Biochemist: What is the target?

Structural biologist: An actinomycete protein with a TetR-type helix-turn-helix domain. The site is a largely hydrophobic patch of helices and loops, edged with charged residues.

Biochemist: Here is the target sequence: MTANRRLASDDRRASLLEVAAQLFAERPYDDVSMEDVAARGGVSRALLYRHFPSKPKLFAAMYQQAADRLLHETAFDAGVPLAHQIKIGLDAHFDYFEANRYTVLAANRTLAGDPTIQAVINGELEALRSRMVSAAGLDDPTHQIVSTILMSWLVFVRVMSVDWLANNAVSRVQLRDICVGALLGALENTVDVTQPHTDTD

And the starting binder: MASIKELEEILKELKEIYEYYKDQLDSAHLDFILKVLANQSKGGGGGISREEKKAFFKFYREAREFLKELRKIIEEIEKEIKEEEKR

Computed backbone of the complex, before any changes:
Amino acid sequence: MTANRRLASDDRRASLLEVAAQLFAERPYDDVSMEDVAARGGVSRALLYRHFPSKPKLFAAMYQQAADRLLHETAFDAGVPLAHQIKIGLDAHFDYFEANRYTVLAANRTLAGDPTIQAVINGELEALRSRMVSAAGLDDPTHQIVSTILMSWLVFVRVMSVDWLANNAVSRVQLRDICVGALLGALENTVDVTQPHTDTD
Amino acid sequence: MASIKELEEILKELKEIYEYYKDQLDSAHLDFILKVLANQSKGGGGGISREEKKAFFKFYREAREFLKELRKIIEEIEKEIKEEEKR
Repeated sequence: MTANRRLASDDRRASLLEVAAQLFAERPYDDVSMEDVAARGGVSRALLYRHFPSKPKLFAAMYQQAADRLLHETAFDAGVPLAHQIKIGLDAHFDYFEANRYTVLAANRTLAGDPTIQAVINGELEALRSRMVSAAGLDDPTHQIVSTILMSWLVFVRVMSVDWLANNAVSRVQLRDICVGALLGALENTVDVTQPHTDTD
Repeated sequence: MASIKELEEILKELKEIYEYYKDQLDSAHLDFILKVLANQSKGGGGGISREEKKAFFKFYREAREFLKELRKIIEEIEKEIKEEEKR
């Protein structure tokens, strides 16, 4: 296969991923067929299966692309305080979840047992953790402790966000306050911000 | 005597004010914690003076008290709406 044919194949693959993103956002995972994707994408089923051998593989590739786009769009700006950057990222996370309810519930519930989907999710969480820890500029042992807290917090945010979409038990404002409060509470316990202990007391 | 509609409009405005200031306070708190952690991890206090810490704690206490009072007012209006709905 020539380099030009491979580039054309990559463009077609990208186009099919955009079609998949639209369809999986429009309706529940089980209501999207490979035939629907091929028809919307203007390609044969055979061509679609050549790029994506199964619906879960197509979904995983589409979800990876969405995760990468969000990470890029929320890239940190060195001129902005880290606290503000975390809040921008959290708001963008809620925006995506709200706009893509079917996709998010598919990834986190319908496909919860799919190791490819879970690898995409875990990769996104690791990228976010690494970005935040790097921006915090911490030395060990504080670096190690905060790194664990941030990963745990990102998992907490994801679980709370999926429940929010499924059950709507809290408002988005309440959800945001809960997530920010959890981070504040965890970090406070790593350092006494009121006063360190002194020998006189 | 305020109508339910008037009370709901006031409640909406007060909740927006509460949410705005709570958001600002949480941001300032998180920023302060992250700065303290960064300085402590590097073995120095050179980035945050005693005056800066004192000023932050004063600001934080005053802001928390403001939000506490505003929440009390919000809760009072919510109770009044419930009582008016029973009429």

How do they meet?

Structural biologist: Mainly through the binder's first helix. All structures and binding changes here are computed, not measured.

Biochemist: If the binder acquires p.Phe32Ile+p.Ala38Trp+p.Lys42Phe, which way does binding move?

Structural biologist: Downward, in the prediction. Trp38 settles against target Gly137, but Ile32 loses a faint touch on target Val193, and Phe42 makes little contact. The binder shifts, losing Ser27's hydrogen bond to target Lys87.

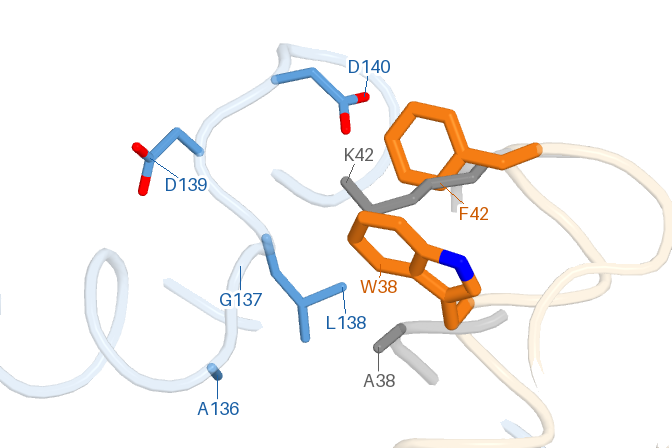
Substitutions p.Lys42Phe and p.Ala38Trp near target Gly137 and Asp139, with old side chains gray, new ones orange and target residues blue. Here and below, any dashes link polar atoms that lie close in one sampled model; a bond that most other predictions lack is treated as absent in the text.

Biochemist: True or false: p.Leu34Glu+p.Ala38Pro+p.Gln40Phe costs binding.

Structural biologist: True, predicted binding falls sharply, with no reliable pose. Leu34 lay against target Leu82 and Ala83, so a charge there probably clashes with its greasy surroundings, though proline could also break the helix.

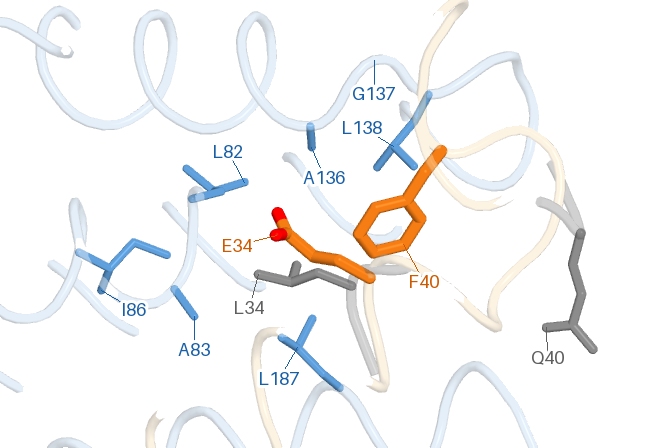
Substitutions p.Leu34Glu and p.Gln40Phe, overlaid on the earlier pose, with target Leu82, Ala83 and Leu138.

Biochemist: Does p.His29Asn+p.Ser41Tyr make the association less stable?

Structural biologist: Yes, computed stability drops, and the placement becomes uncertain. His29 rested on target Leu184, while Ser41 hydrogen-bonded to target Asp139's backbone. Tyrosine may be too bulky there.

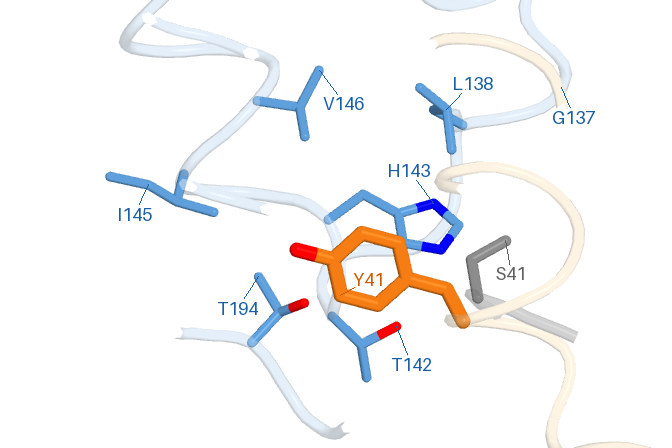
Substitution p.Ser41Tyr near target Leu138, Thr142 and His143.

Biochemist: Does p.His29Lys+p.Ser41Asn leave binding intact?

Structural biologist: Yes, essentially untouched in the model. Lys29 keeps target Leu184 and adds a salt bridge to Glu188; Asn41 trades the backbone bond for one to target His143. With no gain, the starting design remains the running best.

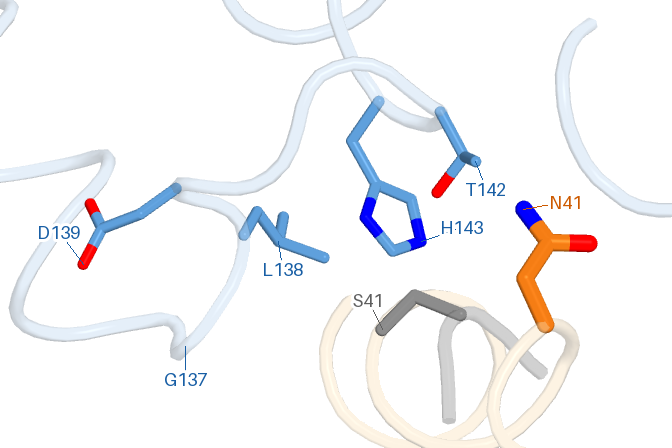
Substitution p.Ser41Asn near target Asp139 and His143.

Biochemist: Where would p.Leu30Gln send binding?

Structural biologist: Steeply downward, the model says, leaving no dependable pose. Leu30 nestled among target Ala83, Leu183 and Leu184, which presumably offer a polar amide little to bond with.

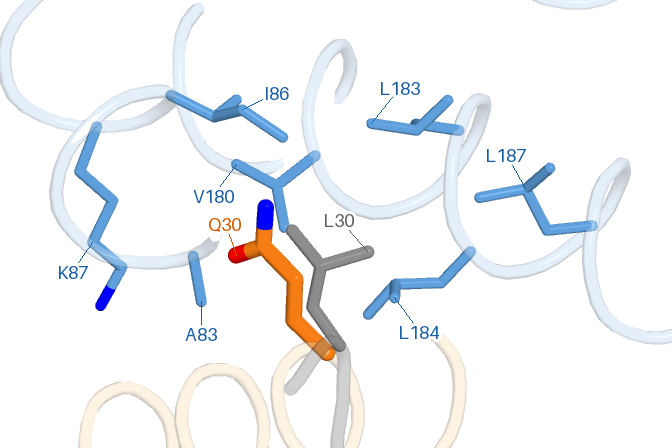
Substitution p.Leu30Gln among target Ala83, Leu183 and Leu184.

Biochemist: True or false: p.Leu34Phe costs binding.

Structural biologist: False; predicted binding improves. Leucine reached target Leu82 and Ala83, whereas the ring spans Leu82, Ile86, Ala136 and Leu187, apparently filling the hydrophobic hollow better. This becomes the running best.

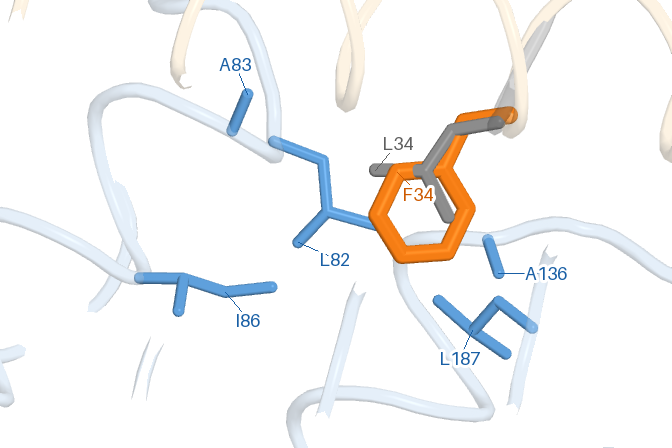
Substitution p.Leu34Phe among target Leu82, Ile86, Ala136 and Leu187.

Biochemist: Does p.Leu30Met+p.Leu37Val destabilize the association?

Structural biologist: Yes, according to the prediction. Met30 exchanges target Leu183 for Ile86, Val37 moves from target Thr142 and Val191 to Leu138 and Val146, and the binder shifts. Shape seems to matter alongside hydrophobicity.

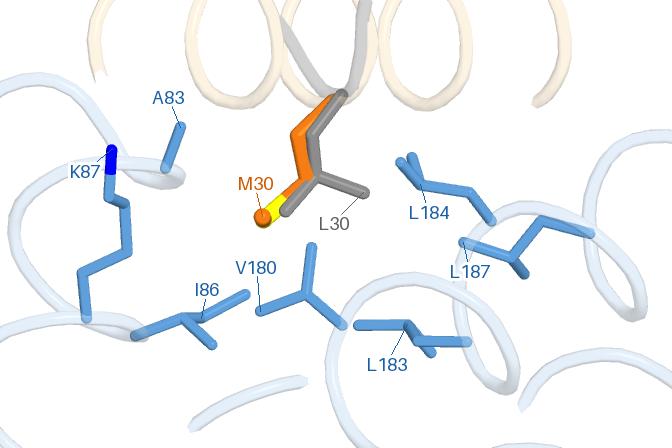
Substitution p.Leu30Met near target Ala83, Ile86 and Leu184.

Biochemist: Does binding survive p.Lys22Pro+p.Val36Glu+p.Gln40Asp intact?

Structural biologist: No, modelled binding is impaired. Pro22 gives up lysine's contact with target Asp177 and may strain the helix. Val36 and Gln40 both leaned on target Val191, which their acidic replacements only graze.

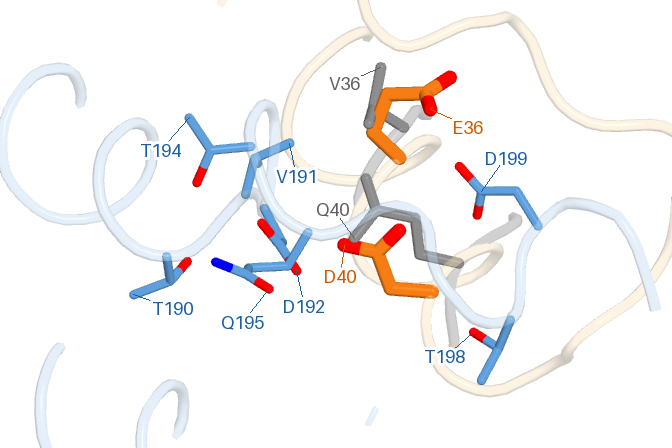
Substitutions p.Gln40Asp and p.Val36Glu near target Val191 and Asp192.

Biochemist: If the running best acquires p.Leu30Val+p.Leu37Asn, where does binding go?

Structural biologist: Far downward, most likely; no trustworthy pose is predicted. Valine may be too short for Leu30's pocket, and asparagine too polar to replace Leu37 against target Thr142 and Val191.

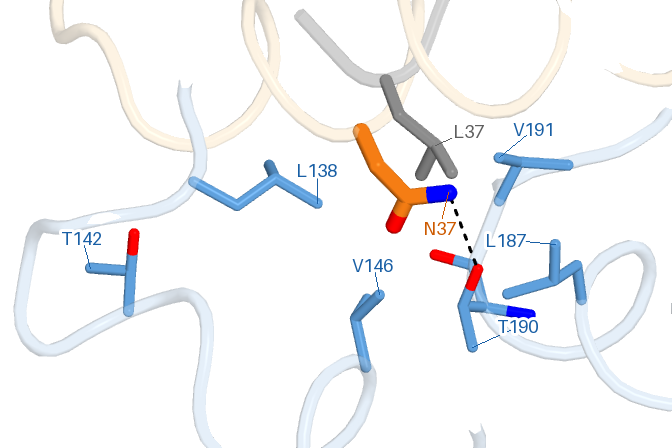
Substitution p.Leu37Asn near target Thr142, Val146 and Val191.

Biochemist: True or false: p.Ile33Leu+p.Ala38Lys+p.Lys68Arg sacrifices binding.

Structural biologist: False; computed binding rises, and all three join the running best. Leu33 keeps target Leu187 and Glu188 and adds Leu184. Lys38 only skims the target and Arg68 makes no lasting contact, so Leu33 is a plausible but unproven contributor.

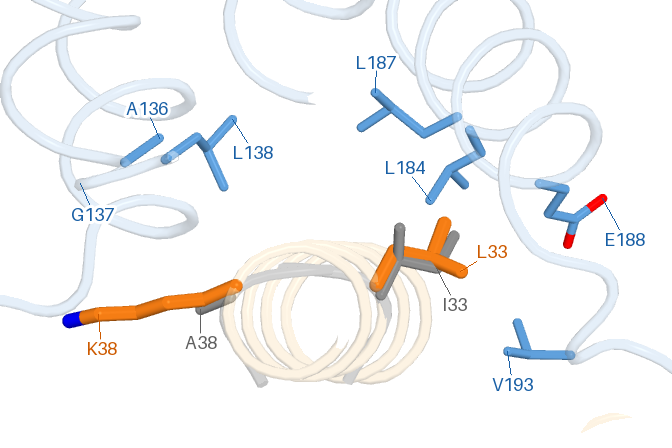
Substitutions p.Ile33Leu and p.Ala38Lys with target Leu184, Leu187, Glu188 and Gly137.

Biochemist: Is the association less stable with p.Phe32Met+p.Ser41Asn?

Structural biologist: Yes, it is predicted to weaken. Met32 lets go of target Val193. Asn41 bonds to target Thr142 but abandons Leu138 and Asp139's backbone, and Lys42 loses its salt bridge to Asp139. Asn41 appeared in a neutral pair earlier, so its share is unclear.

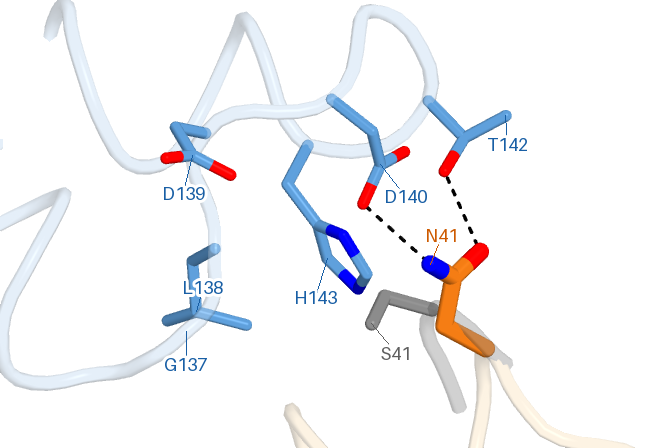
Substitution p.Ser41Asn near target Leu138, Asp139 and Thr142.

Biochemist: Does p.Leu30Glu+p.Lys38Tyr+p.Lys42Arg leave binding intact?

Structural biologist: No, predicted binding suffers badly, with no convincing pose. Burying a carboxylate in Leu30's pocket is the likeliest cause, although Lys42's bonds to target Gly137 and Asp139 may be disturbed too.

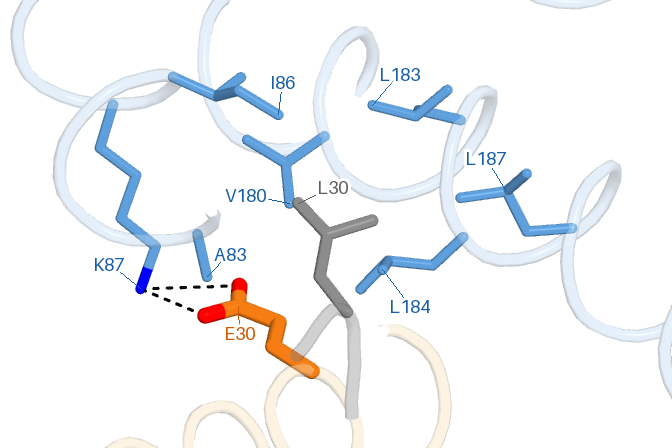
Substitution p.Leu30Glu among target Ala83, Ile86, Leu183 and Leu184.

Biochemist: Which way would p.Glu19Gln+p.His29Tyr move binding?

Structural biologist: Upward, the model predicts, and both are carried forward. Gln19 stays on target Val173 and gains a hydrogen bond to Asp177, an acid that glutamate would tend to repel. Tyr29, like histidine, rests on target Leu184 and bonds to Glu188. Either could help, despite Asp23 losing its salt bridge to target Lys87.

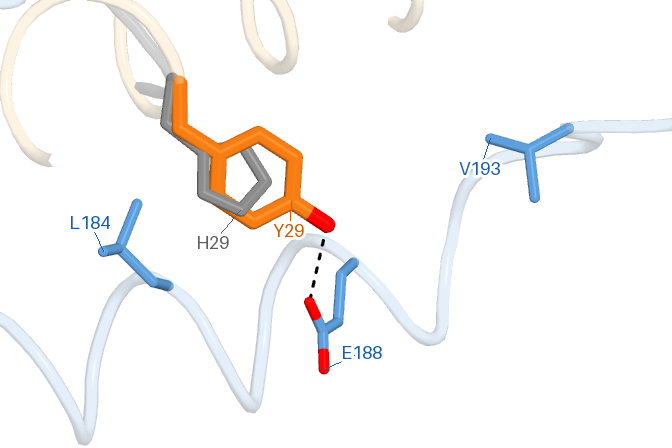
Substitution p.His29Tyr beside target Leu184 and Glu188.

Biochemist: True or false: p.Tyr29His+p.Leu30Thr+p.Arg50Asn costs binding.

Structural biologist: True, the predicted loss is large. Thr30 retains only target Ala83, dropping Ile86, Leu183 and Leu184. His29 still bonds to target Glu188 and position 50 remains peripheral, so I suspect the underfilled pocket.

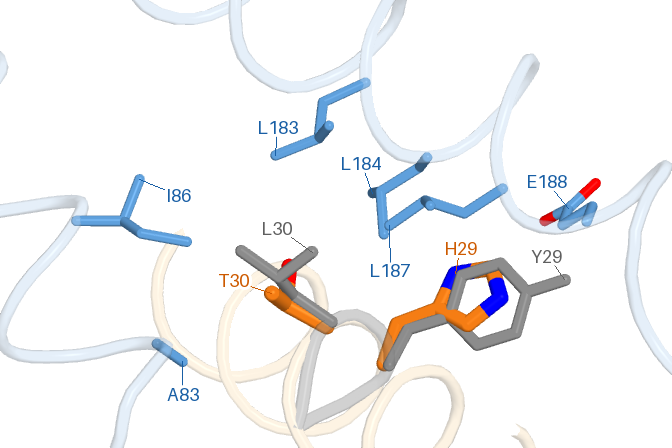
Substitutions p.Leu30Thr and p.Tyr29His with target Ala83, Leu184 and Glu188.

Biochemist: Does p.Asp26Asn+p.Lys38Ile loosen the association?

Structural biologist: Yes, greatly, in the model. Asn26 keeps target Val180 and Leu184 while removing a like charge near Asp177, and Ile38 sits against target Ala136. Gln40 and Ser41 lose their bonds to the target backbone, but the contacts hardly explain so large a fall.

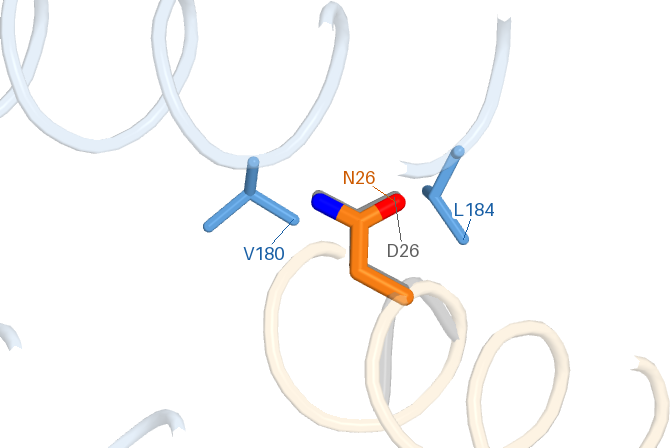
Substitution p.Asp26Asn beside target Val180 and Leu184.

Biochemist: Does p.Phe57Met+p.Glu62Lys preserve binding?

Structural biologist: Yes, predicted binding improves, and both are kept. On the binder's second helix, Met57 touches target Val193 as phenylalanine did, and position 62 still has no stable target contact. Binder Phe32 gains contact with Val193, but the cause of the improvement remains unclear.

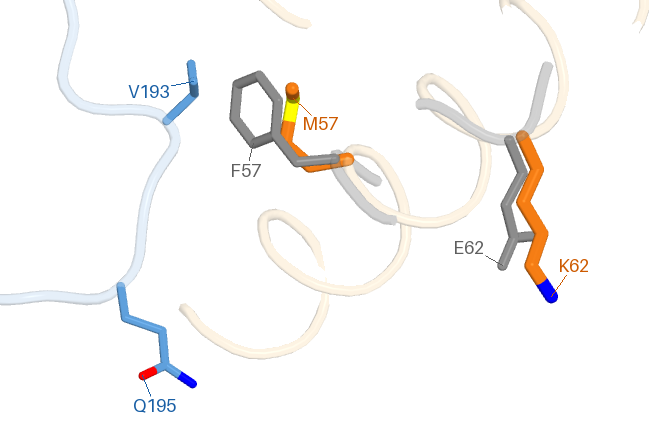
Substitutions p.Phe57Met and p.Glu62Lys with target Val193 and Gln195.

Biochemist: Which candidate is best overall?

Structural biologist: That last one, predicted to bind far better than the start, with a confidently modelled interface. Its sequence is: MASIKELEEILKELKEIYQYYKDQLDSAYLDFLFKVLKNQSKGGGGGISREEKKAFMKFYRKAREFLRELRKIIEEIEKEIKEEEKR

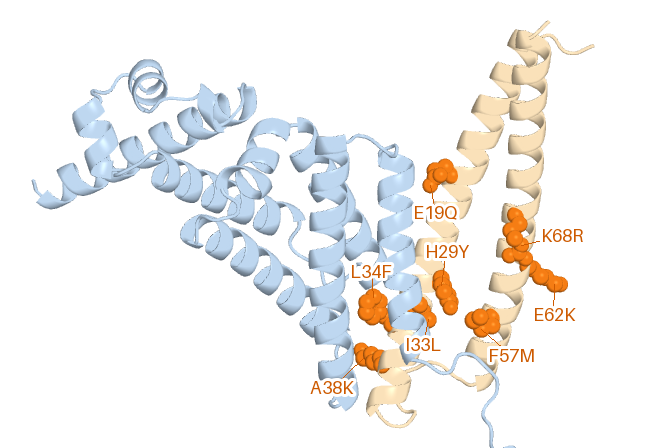
The final complex, with the target pale blue, the binder pale orange and side chains that differ from the start as orange spheres.

Biochemist: So what does this target want from a binder?

Structural biologist: The predictions favor a hydrophobic stripe along the first helix: Leu30 against target Ala83, Ile86, Leu183 and Leu184, Phe34 in the neighboring hollow, and Leu33, Val36 and Leu37 alongside. Only positions 30 and 34 have single-substitution evidence; every candidate replacing Leu30 fares worse.

Around that stripe, the favored design has polar partners: Gln19 and Lys22 for target Asp177, Tyr29 for target Glu188, and Gln40, small Ser41 and Lys42 for the target's loops. Binder Phe32 and Met57 cover target Val193. The predictions argue against polar, charged or shortened side chains in the stripe and, more tentatively, against prolines in the helix or bulk at position 41.